# Editing a nanobody against a bacterial LuxR family regulatory protein

The target is a bacterial regulatory protein of the LuxR family.

Target sequence: MRTIPRGPQAATRAHPAGLTSRQADVLDLLAEGLTNAEIAERLVVSVRTVDHHVSTILGNLGVPSRRHASRLARTLASA

Starting nanobody, numbered sequentially along the chain: QVQLVESGGGLVQAGGSLRLSCAASGRTDDVLLTAWFRQAPGKEREFVAAVLNNGGAKYADSVKGRFTISRDNAKNTVFLQMNSLKPEDTAVYYCAALRGGRSYRDASNYDYWGQGTQVTVSS

Every structure and binding outcome here is a model's prediction, not a measurement.

## CDR3 and the target's C-terminal end

The first mutant is S103T+Y104Q. In the nanobody's CDR3, S103 grazes target T75, S78 and A79, while Y104 packs against target T75, L76 and A79. The calculation strongly disfavors the pair and finds no reliable pose. Losing the aromatic ring is a plausible cause, since glutamine covers nonpolar surface less well.

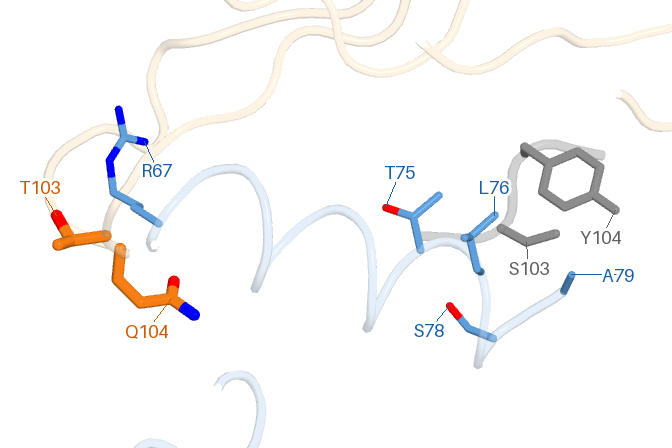
S103T+Y104Q laid onto the parent's pose near target T75, L76, S78 and A79, with old side chains gray, new ones orange and target residues blue. Here and below, any dashes link polar atoms that lie close in one sampled model; the description keeps to bonds found in a majority of the models.

R99L+S103Y changes the same serine along with R99, whose backbone hydrogen bonds to target R71. Computed binding is about level, so the parent sequence stays. Y103 rests on target A77 and S78, while L99 only brushes R71. Nanobody L98 and the Y104 backbone gain contacts with target T75, but Y104 leaves target A79 and nanobody N54 stops packing on target N60. The gains and losses may simply cancel.

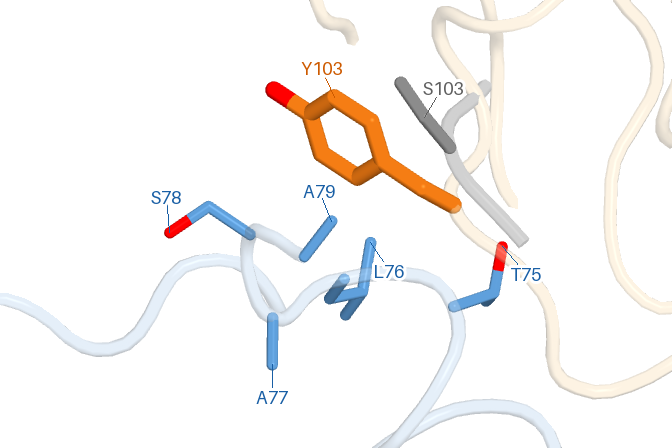
S103Y beside target A77, S78 and A79.

G101Y+S103H puts rings at two lightly engaged positions: G101 skims target R71, R74, T75 and S78, and S103 lies by the target's end. Computed binding drops sharply, with no dependable pose. Position 103 has already accepted a ring, so crowding at 101 is a reasonable guess, though histidine need not behave like tyrosine.

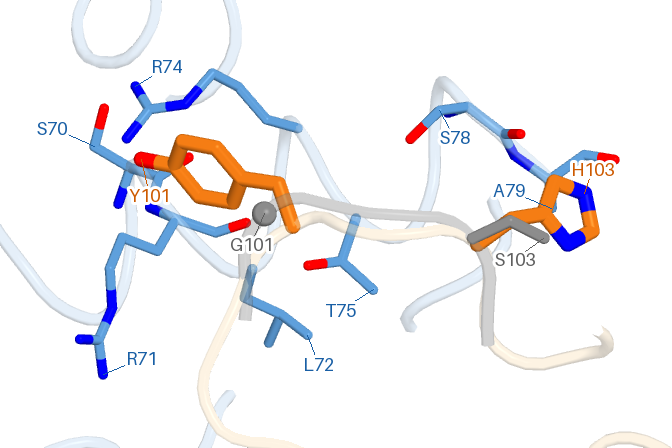
G101Y+S103H laid onto the parent's pose near target R71, R74, T75 and S78.

## CDR2 and the target loops

In D29L+N54F, CDR1's D29 hardly reaches target P64 and H68. CDR2's N54 is more involved, hydrogen bonding to the backbone of target A17 and N60 and packing on N60 and L61. The mutant is less likely to bind, by the model, and its placement is uncertain. A phenylalanine side chain cannot make those hydrogen bonds, which may explain the decline.

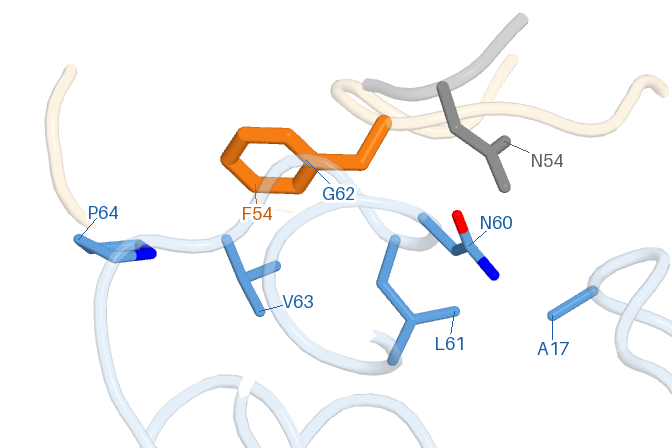
N54F laid onto the parent's pose near target A17, N60 and L61.

Next door, N53 lies against target G62 and hydrogen bonds to its backbone. N53L+R102Y replaces it together with R102, which makes slight contact with target T75 and S78. Computed binding goes down, and no clear pose emerges. Leucine is close to asparagine in size but lacks the amide, so the missing polar group is a suspect.

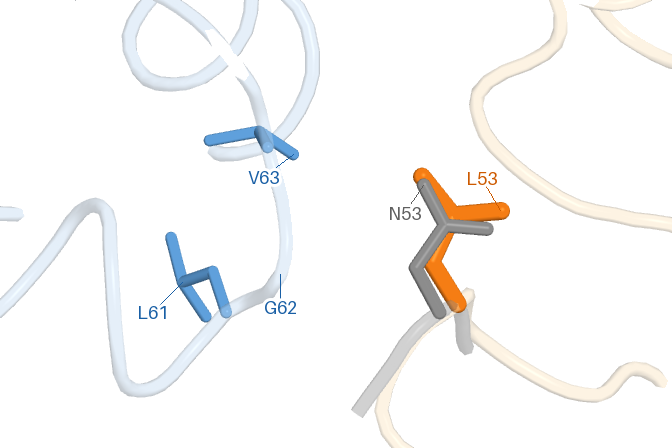
N53L beside target L61, G62 and V63.

G56A+R99M adds a methyl group at G56, which has no consistent target contact, and replaces the arginine whose backbone bonds to target R71. The calculation favors this mutant, and it becomes the parent sequence. A56 now packs against target A17, nanobody L52 gains contact with target L72, and M99 only brushes R71. The methyl may fill a small gap, and removing a positive charge near R71 could also help, but the two effects are not separated.

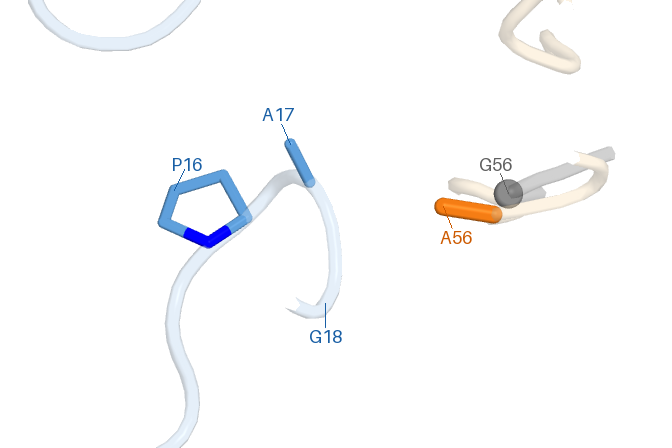
G56A beside target P16, A17 and G18.

N53F+R102K again alters the asparagine bonded to target G62. In this parent, the R102 backbone hydrogen bonds to target T75. By the model, the mutant is much less likely to bind, and it has no settled pose. Lysine keeps the charge and could keep a backbone bond, so N53F looks the more disruptive edit.

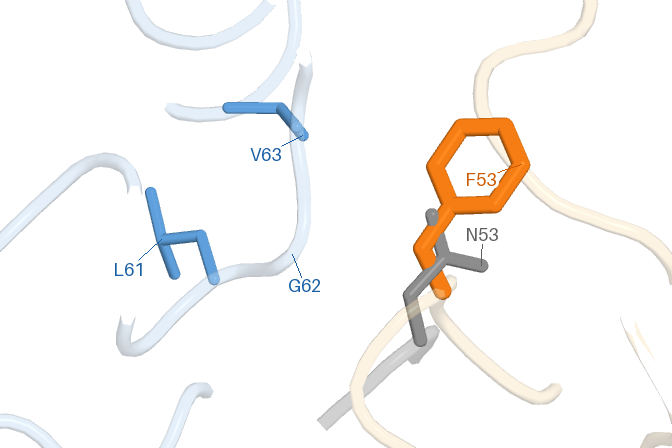
N53F beside target L61, G62 and V63.

L52Y+G100Q enlarges L52, which nestles against target A17, L72 and L76, and G100, whose backbone hydrogen bonds to target T75. Computed binding falls steeply, and the model cannot place the nanobody with confidence. A rigid phenol may fit that nonpolar patch poorly, or a side chain at 100 may disturb the close approach of CDR3.

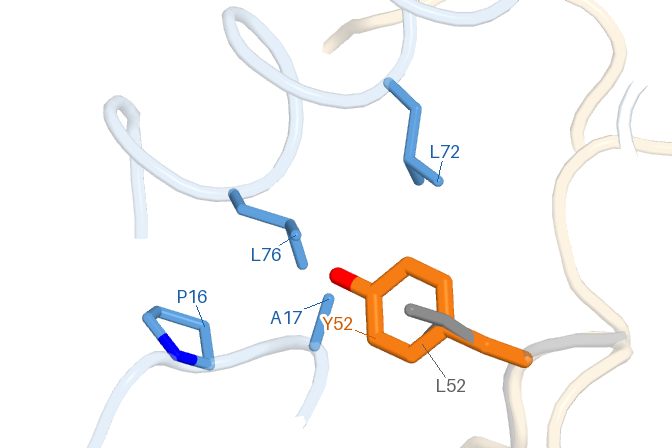
L52Y laid onto the parent's pose near target A17, L72 and L76.

L33N+K58N swaps L33, in light contact with target T75, and K58, which lies on target P16 and hydrogen bonds to its backbone. The calculation heavily disfavors the result, leaving no trustworthy pose. Both edits replace a nonpolar stretch of side chain with a short polar one, which may weaken packing at the interface or within the nanobody.

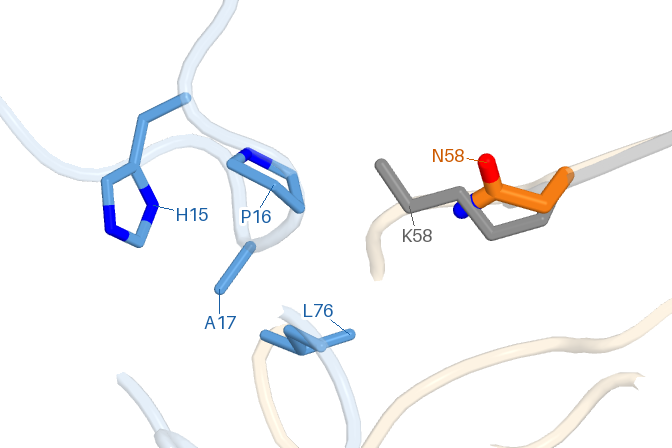
K58N laid onto the parent's pose near target P16, A17 and L76.

N54L+G100L changes two hydrogen-bonding positions: N54 binds the backbone of target A17 and N60, and G100 uses its own backbone to reach target T75. Computed binding goes far down, without a reliable pose. Either the lost amide or the added bulk could be responsible.

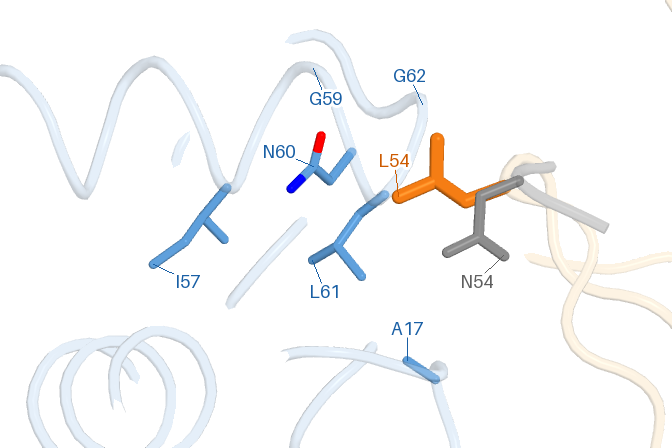
N54L laid onto the parent's pose near target A17, N60 and L61.

## CDR1, CDR3 and the target helix from H68 to L76

L32F+R102S edits L32, which packs against target H68, R71 and L72, and R102, with its backbone bond to target T75. This mutant is far less likely to bind, by the model, and its pose is unresolved. Phenylalanine may be too broad for the place leucine occupies on the helix, although R102S could contribute.

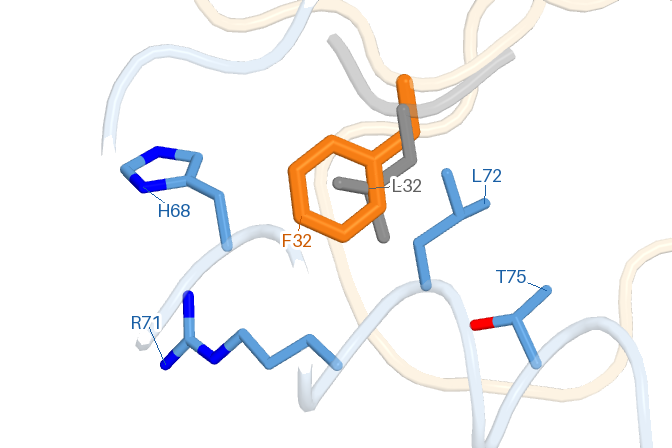
L32F beside target H68, R71 and L72.

D30L+N54S replaces D30, hydrogen bonded to target H68, and shortens the asparagine that reaches the backbone of target A17 and N60. The calculation disfavors it by a wide margin and offers no firm pose. Leucine cannot keep the H68 bond, and serine, though polar, is probably too short to stand in for asparagine.

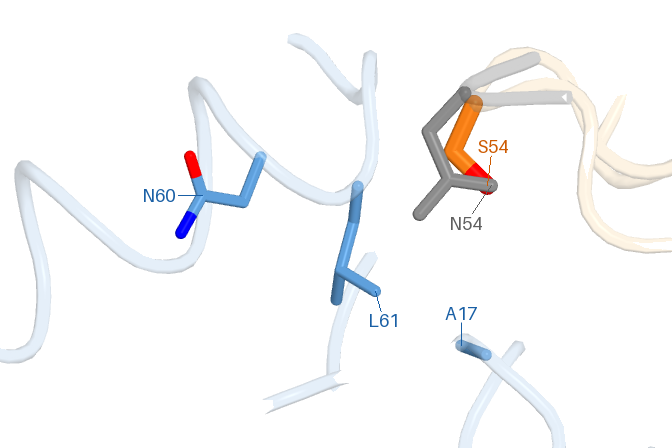
N54S beside target A17, N60 and L61.

D29L+S103H combines two peripheral edits, with D29 grazing target P64 and H68 and S103 grazing target T75, S78 and A79. Computed binding drops a long way, and no convincing pose remains. Such faint contacts do not explain the result.

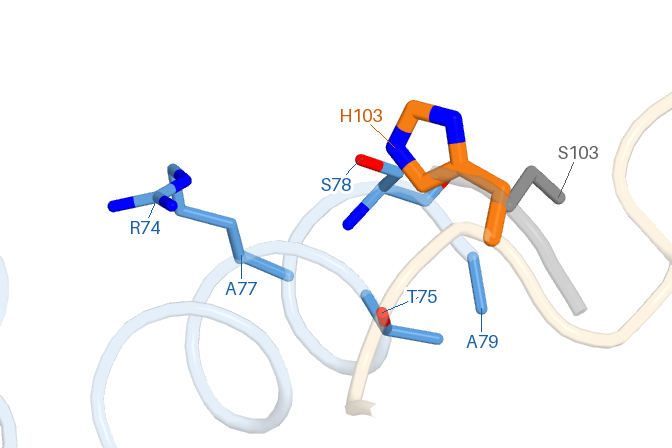
S103H laid onto the parent's pose near target T75, S78 and A79.

G101A+Y104S adds a methyl where G101 skims target R71, R74 and T75, and removes the ring lying on target T75, L76 and A79. The model rates binding as much less likely and settles on no pose. As with Y104Q, lost aromatic packing is a likely contributor, though neither tyrosine edit is tested alone.

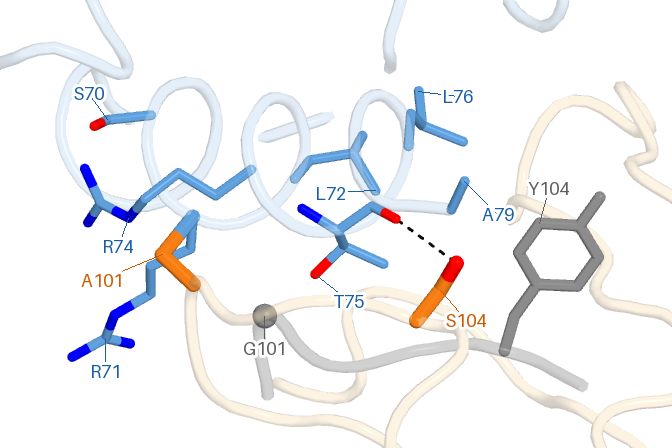
G101A+Y104S laid onto the parent's pose near target R71, R74, T75, L76 and A79.

## The patch around target P16, A17, L72 and L76

L52M+K58L changes the leucine on target A17, L72 and L76 and the lysine that packs and hydrogen bonds at target P16. Computed binding goes up substantially, making this the new parent sequence. M52 keeps the same partners, while L58 only lightly touches P16 and L76. The P16 hydrogen bond is gone, as is nanobody N54's packing on target N60, so the contacts alone do not account for the gain. Flexible methionine may fit the patch better, or leucine may suit its edge better than a charged lysine.

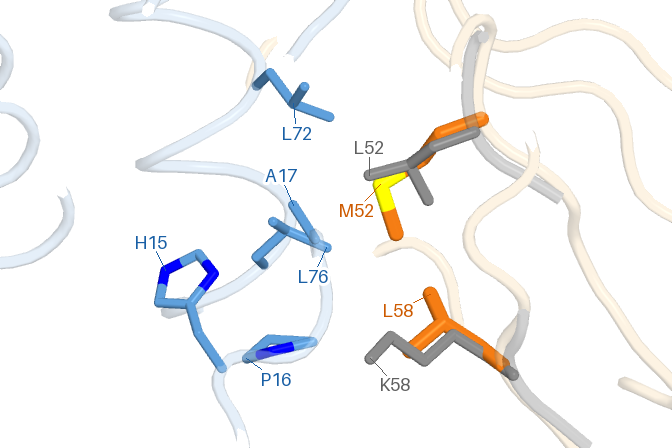
L52M+K58L beside target P16, A17, L72 and L76.

L32F+A56V enlarges both L32, on target H68, R71 and L72, and A56, on target A17. The calculation strongly disfavors this mutant, which has no dependable pose. Valine may overfill a space that suits alanine, but L32F is already under suspicion and could be enough by itself.

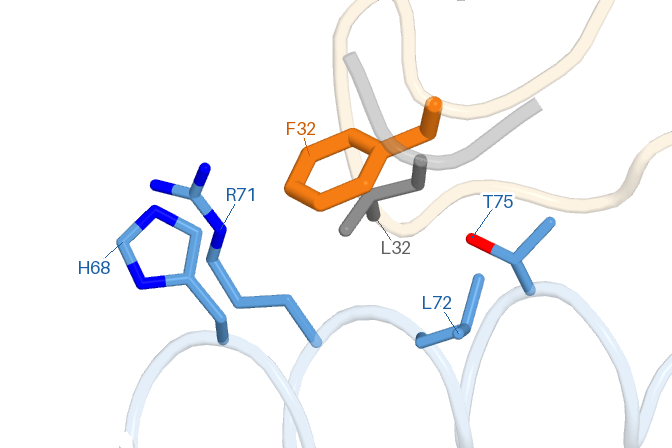
L32F near target H68, R71, L72 and T75.

## Along target R71, R74 and T75

L32F+R102Y pairs the same edit on target H68, R71 and L72 with one at R102, which now just brushes target T75 and S78. Computed binding plunges, and the placement is again uncertain. The same result with three different partner edits points toward a poor fit for phenylalanine at 32, without isolating it.

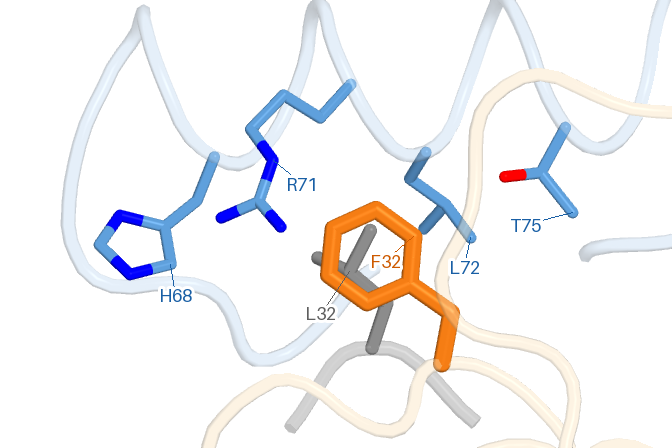
L32F among target H68, R71 and L72.

L32T+G101I makes that helix-facing leucine smaller and puts a branched side chain on G101, which skims target R71, R74 and T75. By the model, binding is far less likely, with no clear pose. Threonine may give up too much of leucine's packing, and isoleucine may sit badly beside the target's arginines.

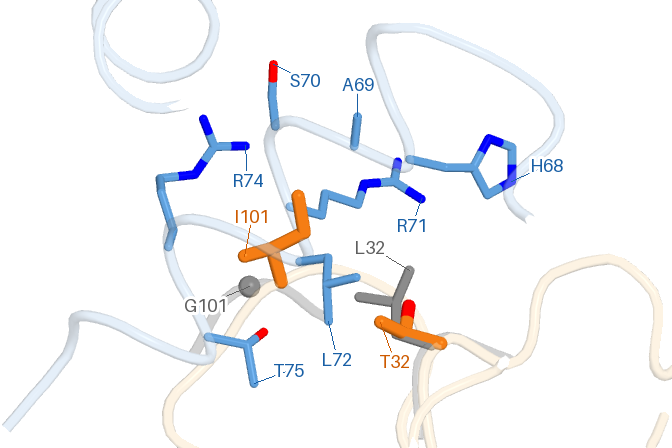
L32T+G101I laid onto the parent's pose near target H68, R71, L72, R74 and T75.

G101E+R102H edits the same glycine and its neighbor R102, in faint contact with target T75 and S78. Computed binding is essentially unchanged, and the parent sequence is kept. E101 packs against target R71 and R74 and forms a salt bridge with R74, while the H102 backbone hydrogen bonds to T75. Position 101 can therefore take a side chain, perhaps because this one complements the nearby charge. Exposed salt bridges often gain little over contact with water, which may explain the lack of improvement.

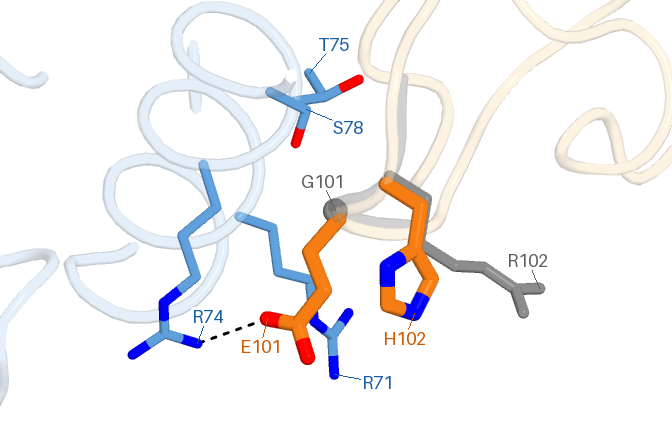
G101E+R102H beside target R71, R74, T75 and S78.

## The whole interface

The best design carries L52M+A56 from G56A, together with K58L+R99M. The calculation strongly favors it over the starting nanobody, though its predicted interface is only moderately confident.

Final sequence: QVQLVESGGGLVQAGGSLRLSCAASGRTDDVLLTAWFRQAPGKEREFVAAVMNNGAALYADSVKGRFTISRDNAKNTVFLQMNSLKPEDTAVYYCAALMGGRSYRDASNYDYWGQGTQVTVSS

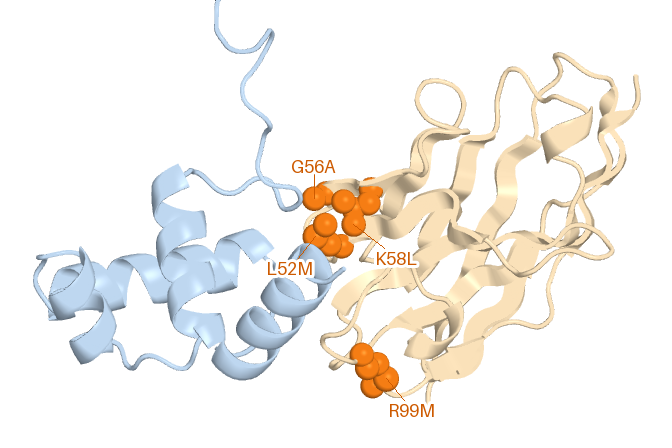
The final complex, with the target pale blue, the nanobody pale orange and side chains that differ from the start shown as orange spheres.

The predictions favor nonpolar side chains of modest size over target A17, L72 and L76: methionine at nanobody position 52, alanine at 56 and leucine at the edge at 58. Along the target helix, they favor keeping nanobody L32 against H68, R71 and L72, with nanobody L33 on L72 and nanobody L98 and Y104 on T75. Position 99 does not appear to need its positive charge.

The polar anchors to preserve are nanobody D30 to target H68, nanobody N53 to the target G62 backbone, nanobody N54 to the target A17 and N60 backbone, and the nanobody G100 backbone to target T75. Nanobody positions 101 to 103 accept some changes, including glutamate at 101 and tyrosine at 103, with no predicted gain.

The model argues against replacing either CDR2 asparagine, putting aromatic rings at 32 or 52, adding bulk at 100, or trading Y104 for a smaller polar residue. Because every mutant carries paired edits, each of these preferences is an inference about the individual position.